Target, a putative gamma-glutamylcyclotransferase from Panicoideae: MNRKPLWLVLFTGHCRFSLRGRVYPAILPVPGHAVNGKVFKGLTDRELHVFDLFEDEEYVKKTVEVSLADTSEKSLVYAYIWANEGDPDLYGEWDYEEWRKVHLKEYLEMTREFMEELGQF

Starting minibinder, 66 residues: QDGDYDVVVNFPFPDDDDGDFDFDEFILFALDYLKRLLDERDSGESDLSIEEIREIARRLFKLPPQ

Predicted structure:
Amino acid sequence: MNRKPLWLVLFTGHCRFSLRGRVYPAILPVPGHAVNGKVFKGLTDRELHVFDLFEDEEYVKKTVEVSLADTSEKSLVYAYIWANEGDPDLYGEWDYEEWRKVHLKEYLEMTREFMEELGQF
Amino acid sequence: QDGDYDVVVNFPFPDDDDGDFDFDEFILFALDYLKRLLDERDSGESDLSIEEIREIARRLFKLPPQ
Repeated sequence: MNRKPLWLVLFTGHCRFSLRGRVYPAILPVPGHAVNGKVFKGLTDRELHVFDLFEDEEYVKKTVEVSLADTSEKSLVYAYIWANEGDPDLYGEWDYEEWRKVHLKEYLEMTREFMEELGQF
Repeated sequence: QDGDYDVVVNFPFPDDDDGDFDFDEFILFALDYLKRLLDERDSGESDLSIEEIREIARRLFKLPPQ
């Protein structure tokens, strides 16, 4: 199996914000705060290019320090940080449980329909 | 030649019970699919533009904007 494992990390010195009009979050530096996250490890150059492509201009790729959730060991990883720090669309804290309850089903339905349009199902 | 990059994702789906759908597996599938689209474009097997591939990627990983 060539799947890349995902690790749980603590992303210190950052917060994950909601974005008006979007269901996906924005991460920005905020001293004294932390959020849980996941890390894809061992991406190839080509796979990183795919991330750069879809994160596009809304985010800036930066090297950040995270702590592995199980060992507390520190690691340097790339993160996509929201490009417009003063964006009026930013608000609150992004809520995974709300996303799961409210948006996941629609996300899956839209994604399945789109994959059928592409001839992938 | 291949890098060895570690990336934090904007969707922090922890390993909890997603019963009927494995989101981590979907993301890995989508990444592999988009990589194939780029390879087919580079080889001339597909006539998709970079812009079209970007739009496909955004629709796979993000719901449409409001």

In the starting complex, binder residues 5–9 paired through backbone hydrogen bonds with the target strands at Lys38–Leu43 and Tyr78. The binder's two helices covered hydrophobic target residues, including Val50, Phe51, Phe54, Phe114 and Met115, and formed salt bridges with target residues such as Arg46 and Glu55. All structures and outcomes here were computed rather than measured, and real binding may differ.

## Variant 1

The substitutions p.Tyr5His, p.Glu25Met and p.Leu38Phe were predicted to hurt binding. In the binder's strand, His5 kept the backbone pairing but no longer reached target Thr44, and nearby binder Gly3 lost its hydrogen bond to target Asp45. In the first helix, Phe38 exchanged a backbone hydrogen bond to target Arg46 for broader packing, while Met25 made no stable contact. The starting sequence remained the working design.

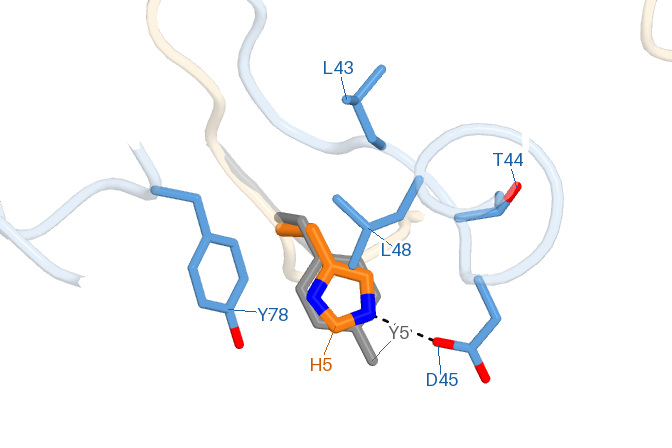
The p.Tyr5His site, with the old side chain in gray, the new one in orange, and target Leu43, Thr44, Asp45, Leu48 and Tyr78 in blue. In every panel, a dashed line is a polar contact in that particular model; the description keeps to bonds found in a majority of the models.

## Variant 2

Once p.Gly3Ser, p.Asp6Glu, p.Glu25Arg and p.Arg36Gln were introduced, the modelled interaction weakened. Binder Ser3 lacked glycine's backbone hydrogen bond to target Asp45. The longer binder Glu6 kept the salt bridge with target Lys41 but hydrogen-bonded to target Ser75 instead of Gly42. Binder positions 25 and 36 were peripheral, so the changes around the strand seemed the likelier cause.

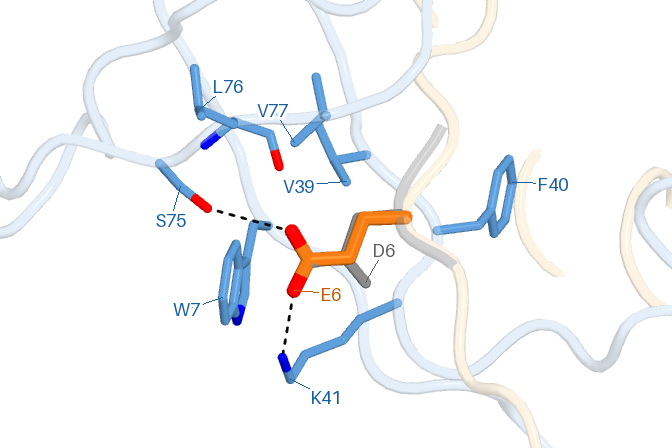
The p.Asp6Glu site with target Trp7, Lys41, Ser75 and Val77.

## Variant 3

Together, p.Val7Pro, p.Leu34Met and p.Arg36Leu were expected to impair binding severely. The binder could not be placed reliably, leaving its new contacts unknown. Its Val7 had paired with the backbone of target Phe40 and rested against target Leu43, Phe51 and Tyr80. Proline lacks an amide hydrogen and may have disrupted that pairing, although it was not tested alone.

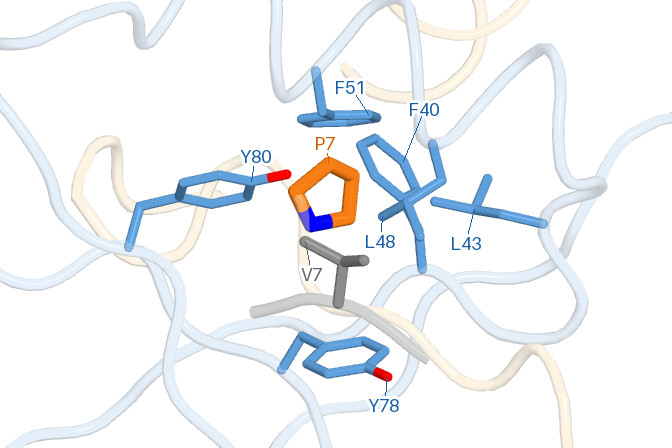
The p.Val7Pro site, overlaid on the working design's pose, with target Phe40, Leu43, Phe51 and Tyr80.

## Variant 4

Relative to the working design, p.Phe26Val, p.Leu31Trp and p.Ile56Leu made a poorer predicted binder. All three helical positions kept their partners, with binder Val26 adding target Leu108 and binder Trp31 adding target Glu47. Elsewhere, binder Ile27 left target Phe40, and binder Arg58 lost target Phe54 and Glu58. The altered side-chain volumes may have changed how the helices sat.

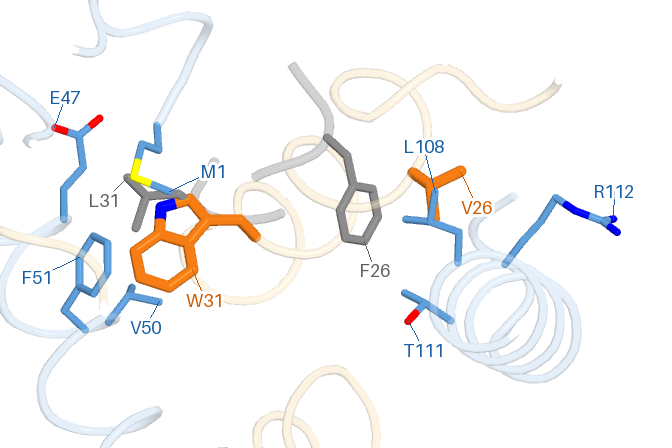
The p.Leu31Trp and p.Phe26Val sites with target Glu47, Val50, Phe51, Leu108 and Thr111.

## Variant 5

Combining p.Tyr5Phe, p.Asp16Asn and p.Phe21His yielded a binder predicted to grip the target about as firmly as the working design. Binder Phe5 preserved tyrosine's packing but, lacking the hydroxyl, lost the hydrogen bond to target Asp45. In the binder's loop, Asn16 only grazed target Leu8 and His21 left target Leu108. Extra packing along the strand may have offset these losses and that of polar contacts with target Lys38. The variant was not retained.

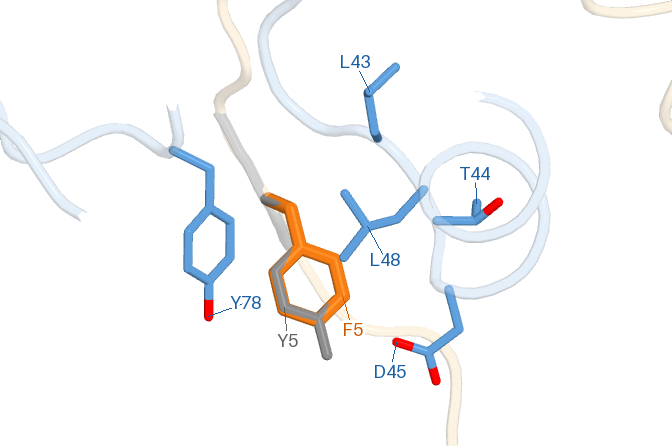
The p.Tyr5Phe site with target Leu43, Asp45, Leu48 and Tyr78.

## Variant 6

The computed result for p.Phe21Leu, p.Asp39Arg, p.Ile56Thr and p.Arg58Val was far weaker binding. No reliable complex emerged. Binder Asp39 had formed a salt bridge with target Arg46, so arginine there could have introduced repulsion. The other substitutions shrank hydrophobic side chains or removed the charge paired with target Glu58, and their effects could not be separated.

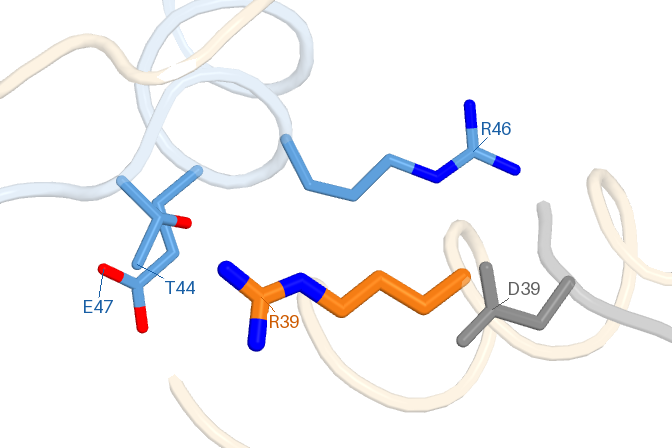
The p.Asp39Arg site, overlaid on the working design's pose, with target Thr44, Arg46 and Glu47.

## Variant 7

The set p.Tyr5Phe, p.Glu25Val and p.Asp39Tyr hurt predicted binding. Binder Tyr39 only brushed target Arg46, where aspartate had formed a salt bridge, and binder Val25 found no lasting partner. Target Asp45 lost hydrogen bonds from binder positions 3 and 5. Because p.Tyr5Phe had been tolerated in variant 5, albeit in different company, the missing charge at position 39 was a plausible contributor.

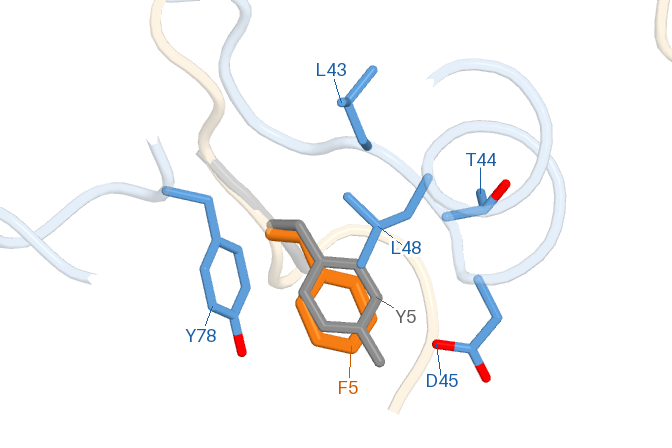
The p.Tyr5Phe site beside target Leu43, Thr44, Asp45 and Tyr78.

## Variant 8

With p.Pro12Arg, p.Leu38Met and p.Phe61Tyr in place, the predicted interaction weakened. In the binder's loop, Pro12 had lain against target Trp94, whereas Arg12 met target Tyr24 and Pro25. Binder Met38 kept only the backbone hydrogen bond to target Arg46, and binder Tyr61 stayed on target Phe54. Removing the rigid proline may have reshaped the loop, since binder Phe13 also lost its hydrogen bond to target Lys38.

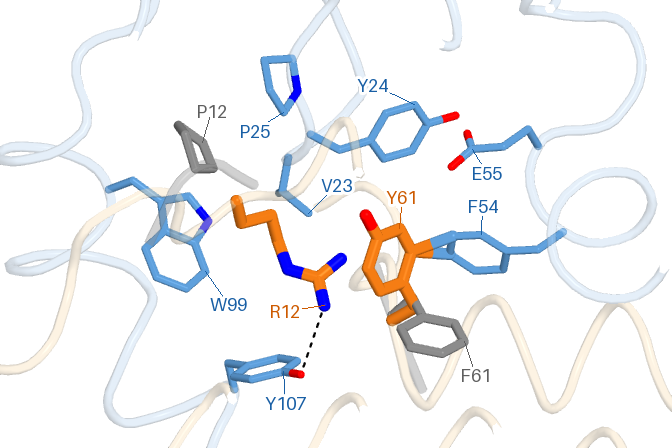
The p.Pro12Arg and p.Phe61Tyr sites, with the old binder overlaid on the new pose, near target Tyr24, Pro25 and Phe54.

## Variant 9

Together, p.Val9Leu, p.Asn10Asp, p.Phe26Tyr and p.Leu28Asn were expected to improve binding. Binder Leu28 had touched only target Arg3; the polar asparagine also reached target Lys4 and Phe40 and hydrogen-bonded to the Lys4 backbone. Binder Tyr26 added target Met115, while binder Leu9 kept target Lys38 and Phe51 but lost Phe40. The gains may have outweighed the change at binder Asp10, which replaced a hydrogen bond to target Glu55 with a like-charge approach. All four substitutions entered the working design.

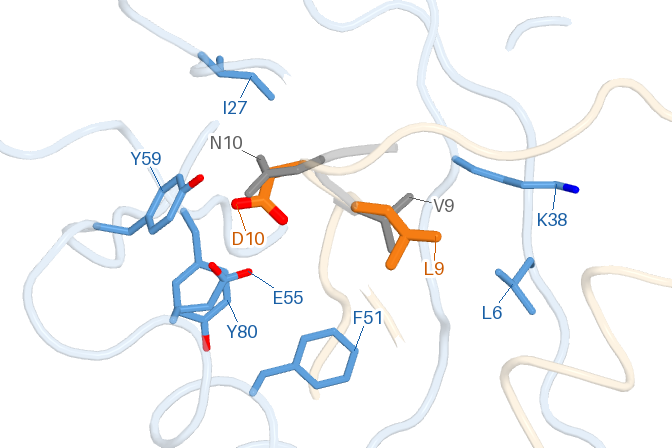
The p.Val9Leu and p.Asn10Asp sites with target Lys38, Phe51, Glu55 and Tyr59.

## Variant 10

Against the updated working design, p.Asp4Glu, p.Phe21Trp, p.Asn28Ser and p.Phe61Gln made a much poorer predicted binder. The shorter binder Ser28 retained only target Arg3, and the bulkier binder Trp21 lost phenylalanine's close fit against target Leu108 and Thr111. Binder Glu4 and Gln61 both gained hydrogen bonds, which apparently did not compensate.

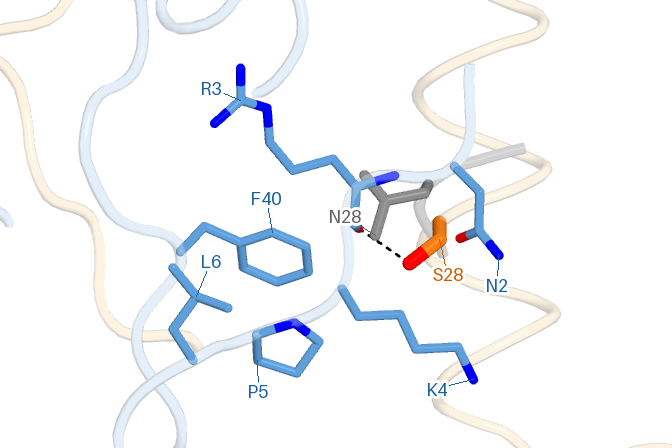
The p.Asn28Ser site with target Arg3, Lys4 and Phe40.

## Variant 11

Combining p.Asp10Ser, p.Asn28Asp, p.Asp42Met and p.Arg59Asn yielded a looser predicted grip than the working design's. Binder Ser10 restored hydrogen bonding to target Glu55, and binder Asn59 stayed marginal. However, binder Asp28 lost target Lys4 and Phe40, and the uncharged binder Met42 gave up a salt bridge with target Arg46. These losses, along with the broken pairing of binder Leu9 with target Lys38, may have dominated.

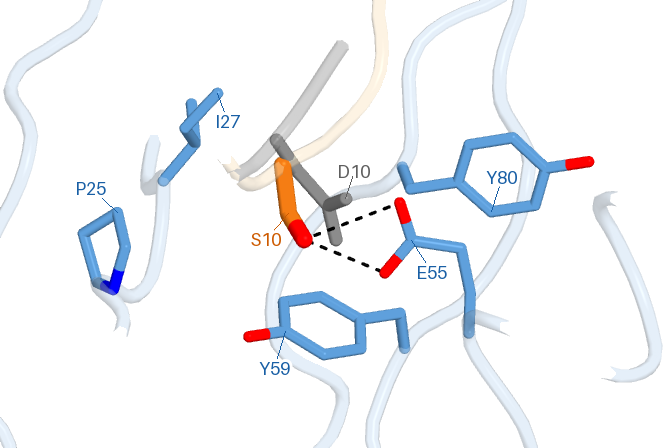
The p.Asp10Ser site with target Glu55, Tyr59 and Tyr80.

## Variant 12

For p.Phe29Thr, p.Leu31Tyr and p.Leu34Ile, computed binding was far weaker. Binder Thr29 kept target Met115 but lost Leu118, binder Tyr31 exchanged target Glu47 for Phe51, and binder Ile34 stayed on target Val50. These modest changes did not explain so large a decline. Threonine and isoleucine are both beta-branched and might have suited the first helix less well.

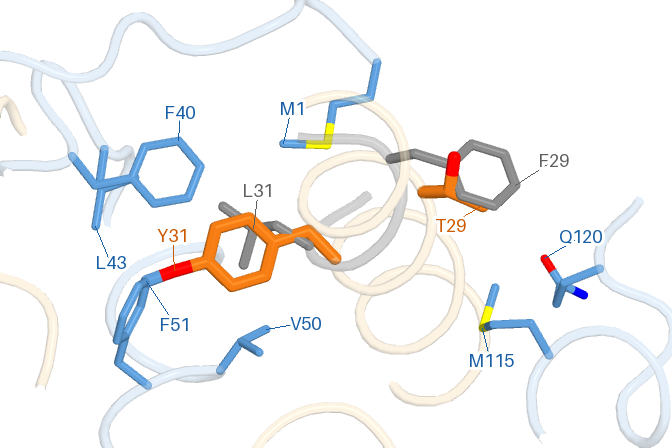
The p.Leu31Tyr and p.Phe29Thr sites with target Phe40, Val50, Phe51 and Met115.

## Variant 13

The substitutions p.Phe13Val, p.Lys35Glu and p.Leu63Gly were predicted to help binding. The contacts offered no clear reason. Binder Val13 kept target Lys38 and Tyr96 with a smaller side chain, binder Glu35 turned a salt bridge with target Glu47 into a like-charge pair, and binder Gly63 largely lost target Tyr107 and Met110. New loop packing, including binder Pro12 against target Tyr96, may have contributed. All three were carried forward.

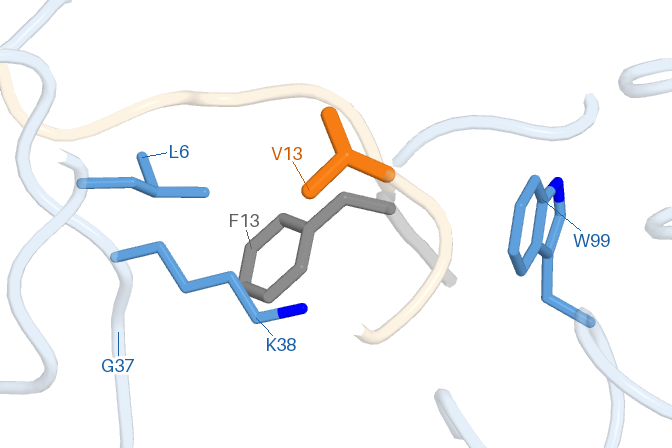
The p.Phe13Val site with target Leu6, Gly37, Lys38 and Trp99.

## Variant 14

Once p.Asp4His, p.Val8Met and p.Asn28Asp were introduced, the modelled interaction persisted at about the same strength. Binder His4 gained backbone pairing with target Leu43, and binder Met8 extended its packing from target Phe11 to target Val9, Gly37 and Val39. Binder Asn28 was only loosely engaged in this working design; aspartate bridged to target Arg3 but approached target Glu47, so attraction and repulsion may have cancelled. The working design was unchanged.

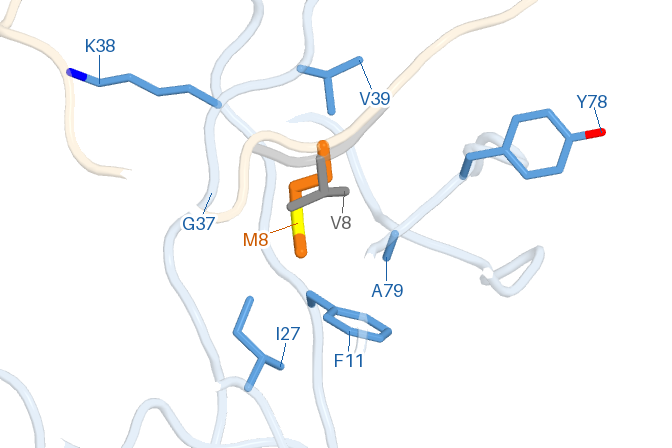
The p.Val8Met site with target Phe11, Gly37, Val39 and Tyr78.

## Variant 15

Jointly, p.Ala30Arg, p.Glu35Leu, p.Arg58Tyr and p.Leu60Glu were expected to impair binding greatly. Binder Tyr58 reached target Tyr24 but forfeited arginine's salt bridges with target Asp56 and Glu58. Binder Ala30 and Leu60 had both rested on target Phe114, a nonpolar surface probably ill-suited to their charged replacements. Any benefit from binder Leu35, which removed a like charge beside target Glu47, was insufficient.

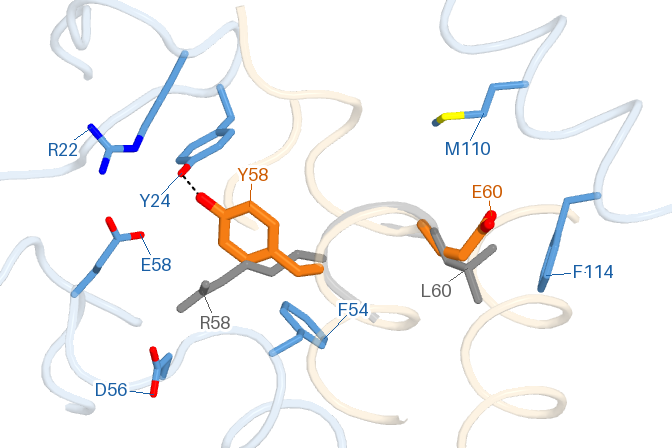
The p.Arg58Tyr and p.Leu60Glu sites with target Tyr24, Asp56, Glu58 and Phe114.

## Variant 16

Relative to the working design, p.Asp10Arg, p.Tyr26Asn, p.Phe29Tyr and p.Leu38Val made a far poorer predicted binder. Binder Arg10 gained extensive packing and a salt bridge with target Glu55, while position 38 remained marginal. However, binder Asn26 traded target Thr111, Phe114 and Met115 for Leu108, and binder Tyr29 also lost target Phe114. Reduced aromatic coverage of this target helix was a plausible cause.

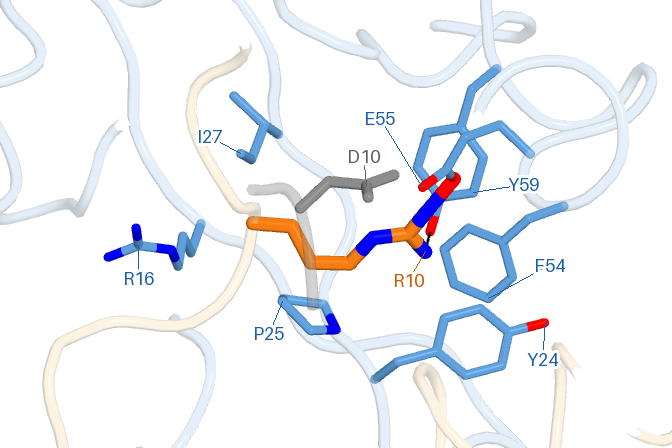
The p.Asp10Arg site with target Arg16, Tyr24, Phe54, Glu55 and Tyr59.

## Variant 17

Combining p.Val8Leu, p.Asp22Pro and p.Ile27Leu yielded a binder predicted to grip more firmly than the working design. Binder Leu8 kept its backbone pairing with target Tyr78 and reached beyond target Phe11 to Gly37, Val39 and Ala79. Binder Leu27 contacted target Leu6 as well as Phe40. Binder Pro22 had no stable partner but may have stiffened its loop, where Asp20 and Phe21 newly engaged target Arg112. All three were retained.

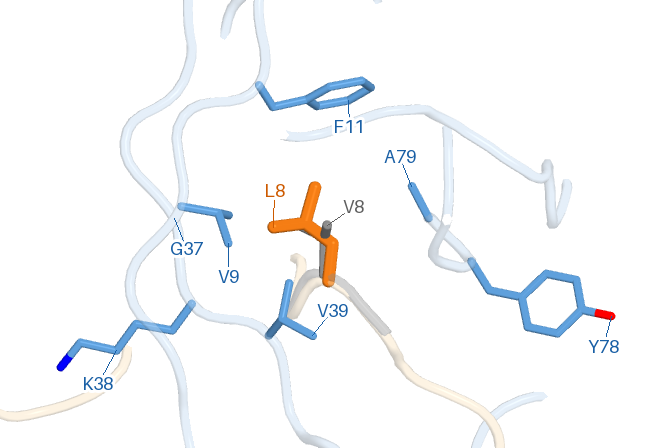
The p.Val8Leu site with target Phe11, Gly37, Val39 and Ala79.

## Resulting design and target preferences

Variant 17 was the best overall, with predicted binding far better than at the start: QDGDYDVLLDFPVPDDDDGDFPFDEYLNFALDYLERLLDERDSGESDLSIEEIREIARRLFKGPPQ

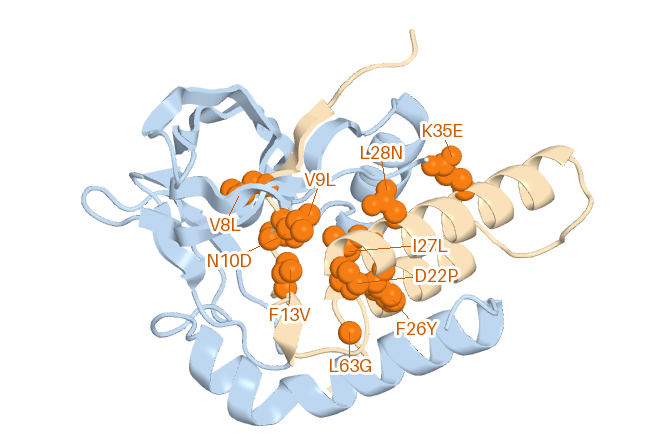
The final complex, with the target in pale blue, the binder in pale orange and side chains differing from the start as orange spheres.

The design combined the substitutions of variants 9, 13 and 17. None was tested alone, so preferences at single positions remained inferences.

The predictions favored an unbroken pairing segment at binder positions 5–9, with an aromatic ring at 5, aspartate at 6 beside target Lys41, and aliphatic side chains at 7–9. They also favored aromatic binder residues at 21, 26 and 29 against the target helix bearing Met115, nonpolar ones at 30 and 60 against target Phe114, and leucines at 27 and 31 against target Phe40. Among polar contacts, they favored acidic binder residues at 39 and 42 facing target Arg46, and basic ones at 54, 58 and 62 near the target's acidic Glu55, Asp56 and Glu58. Asparagine suited binder position 28, although aspartate was tolerated in one combination.

The predictions disfavored combinations that put proline in the strand, reversed the charge facing target Arg46, set charges against target Phe114, or replaced the binder's rings at 26 or 29 with small polar side chains. New polar contacts with target Glu55 did not rescue variants that gave up packing elsewhere.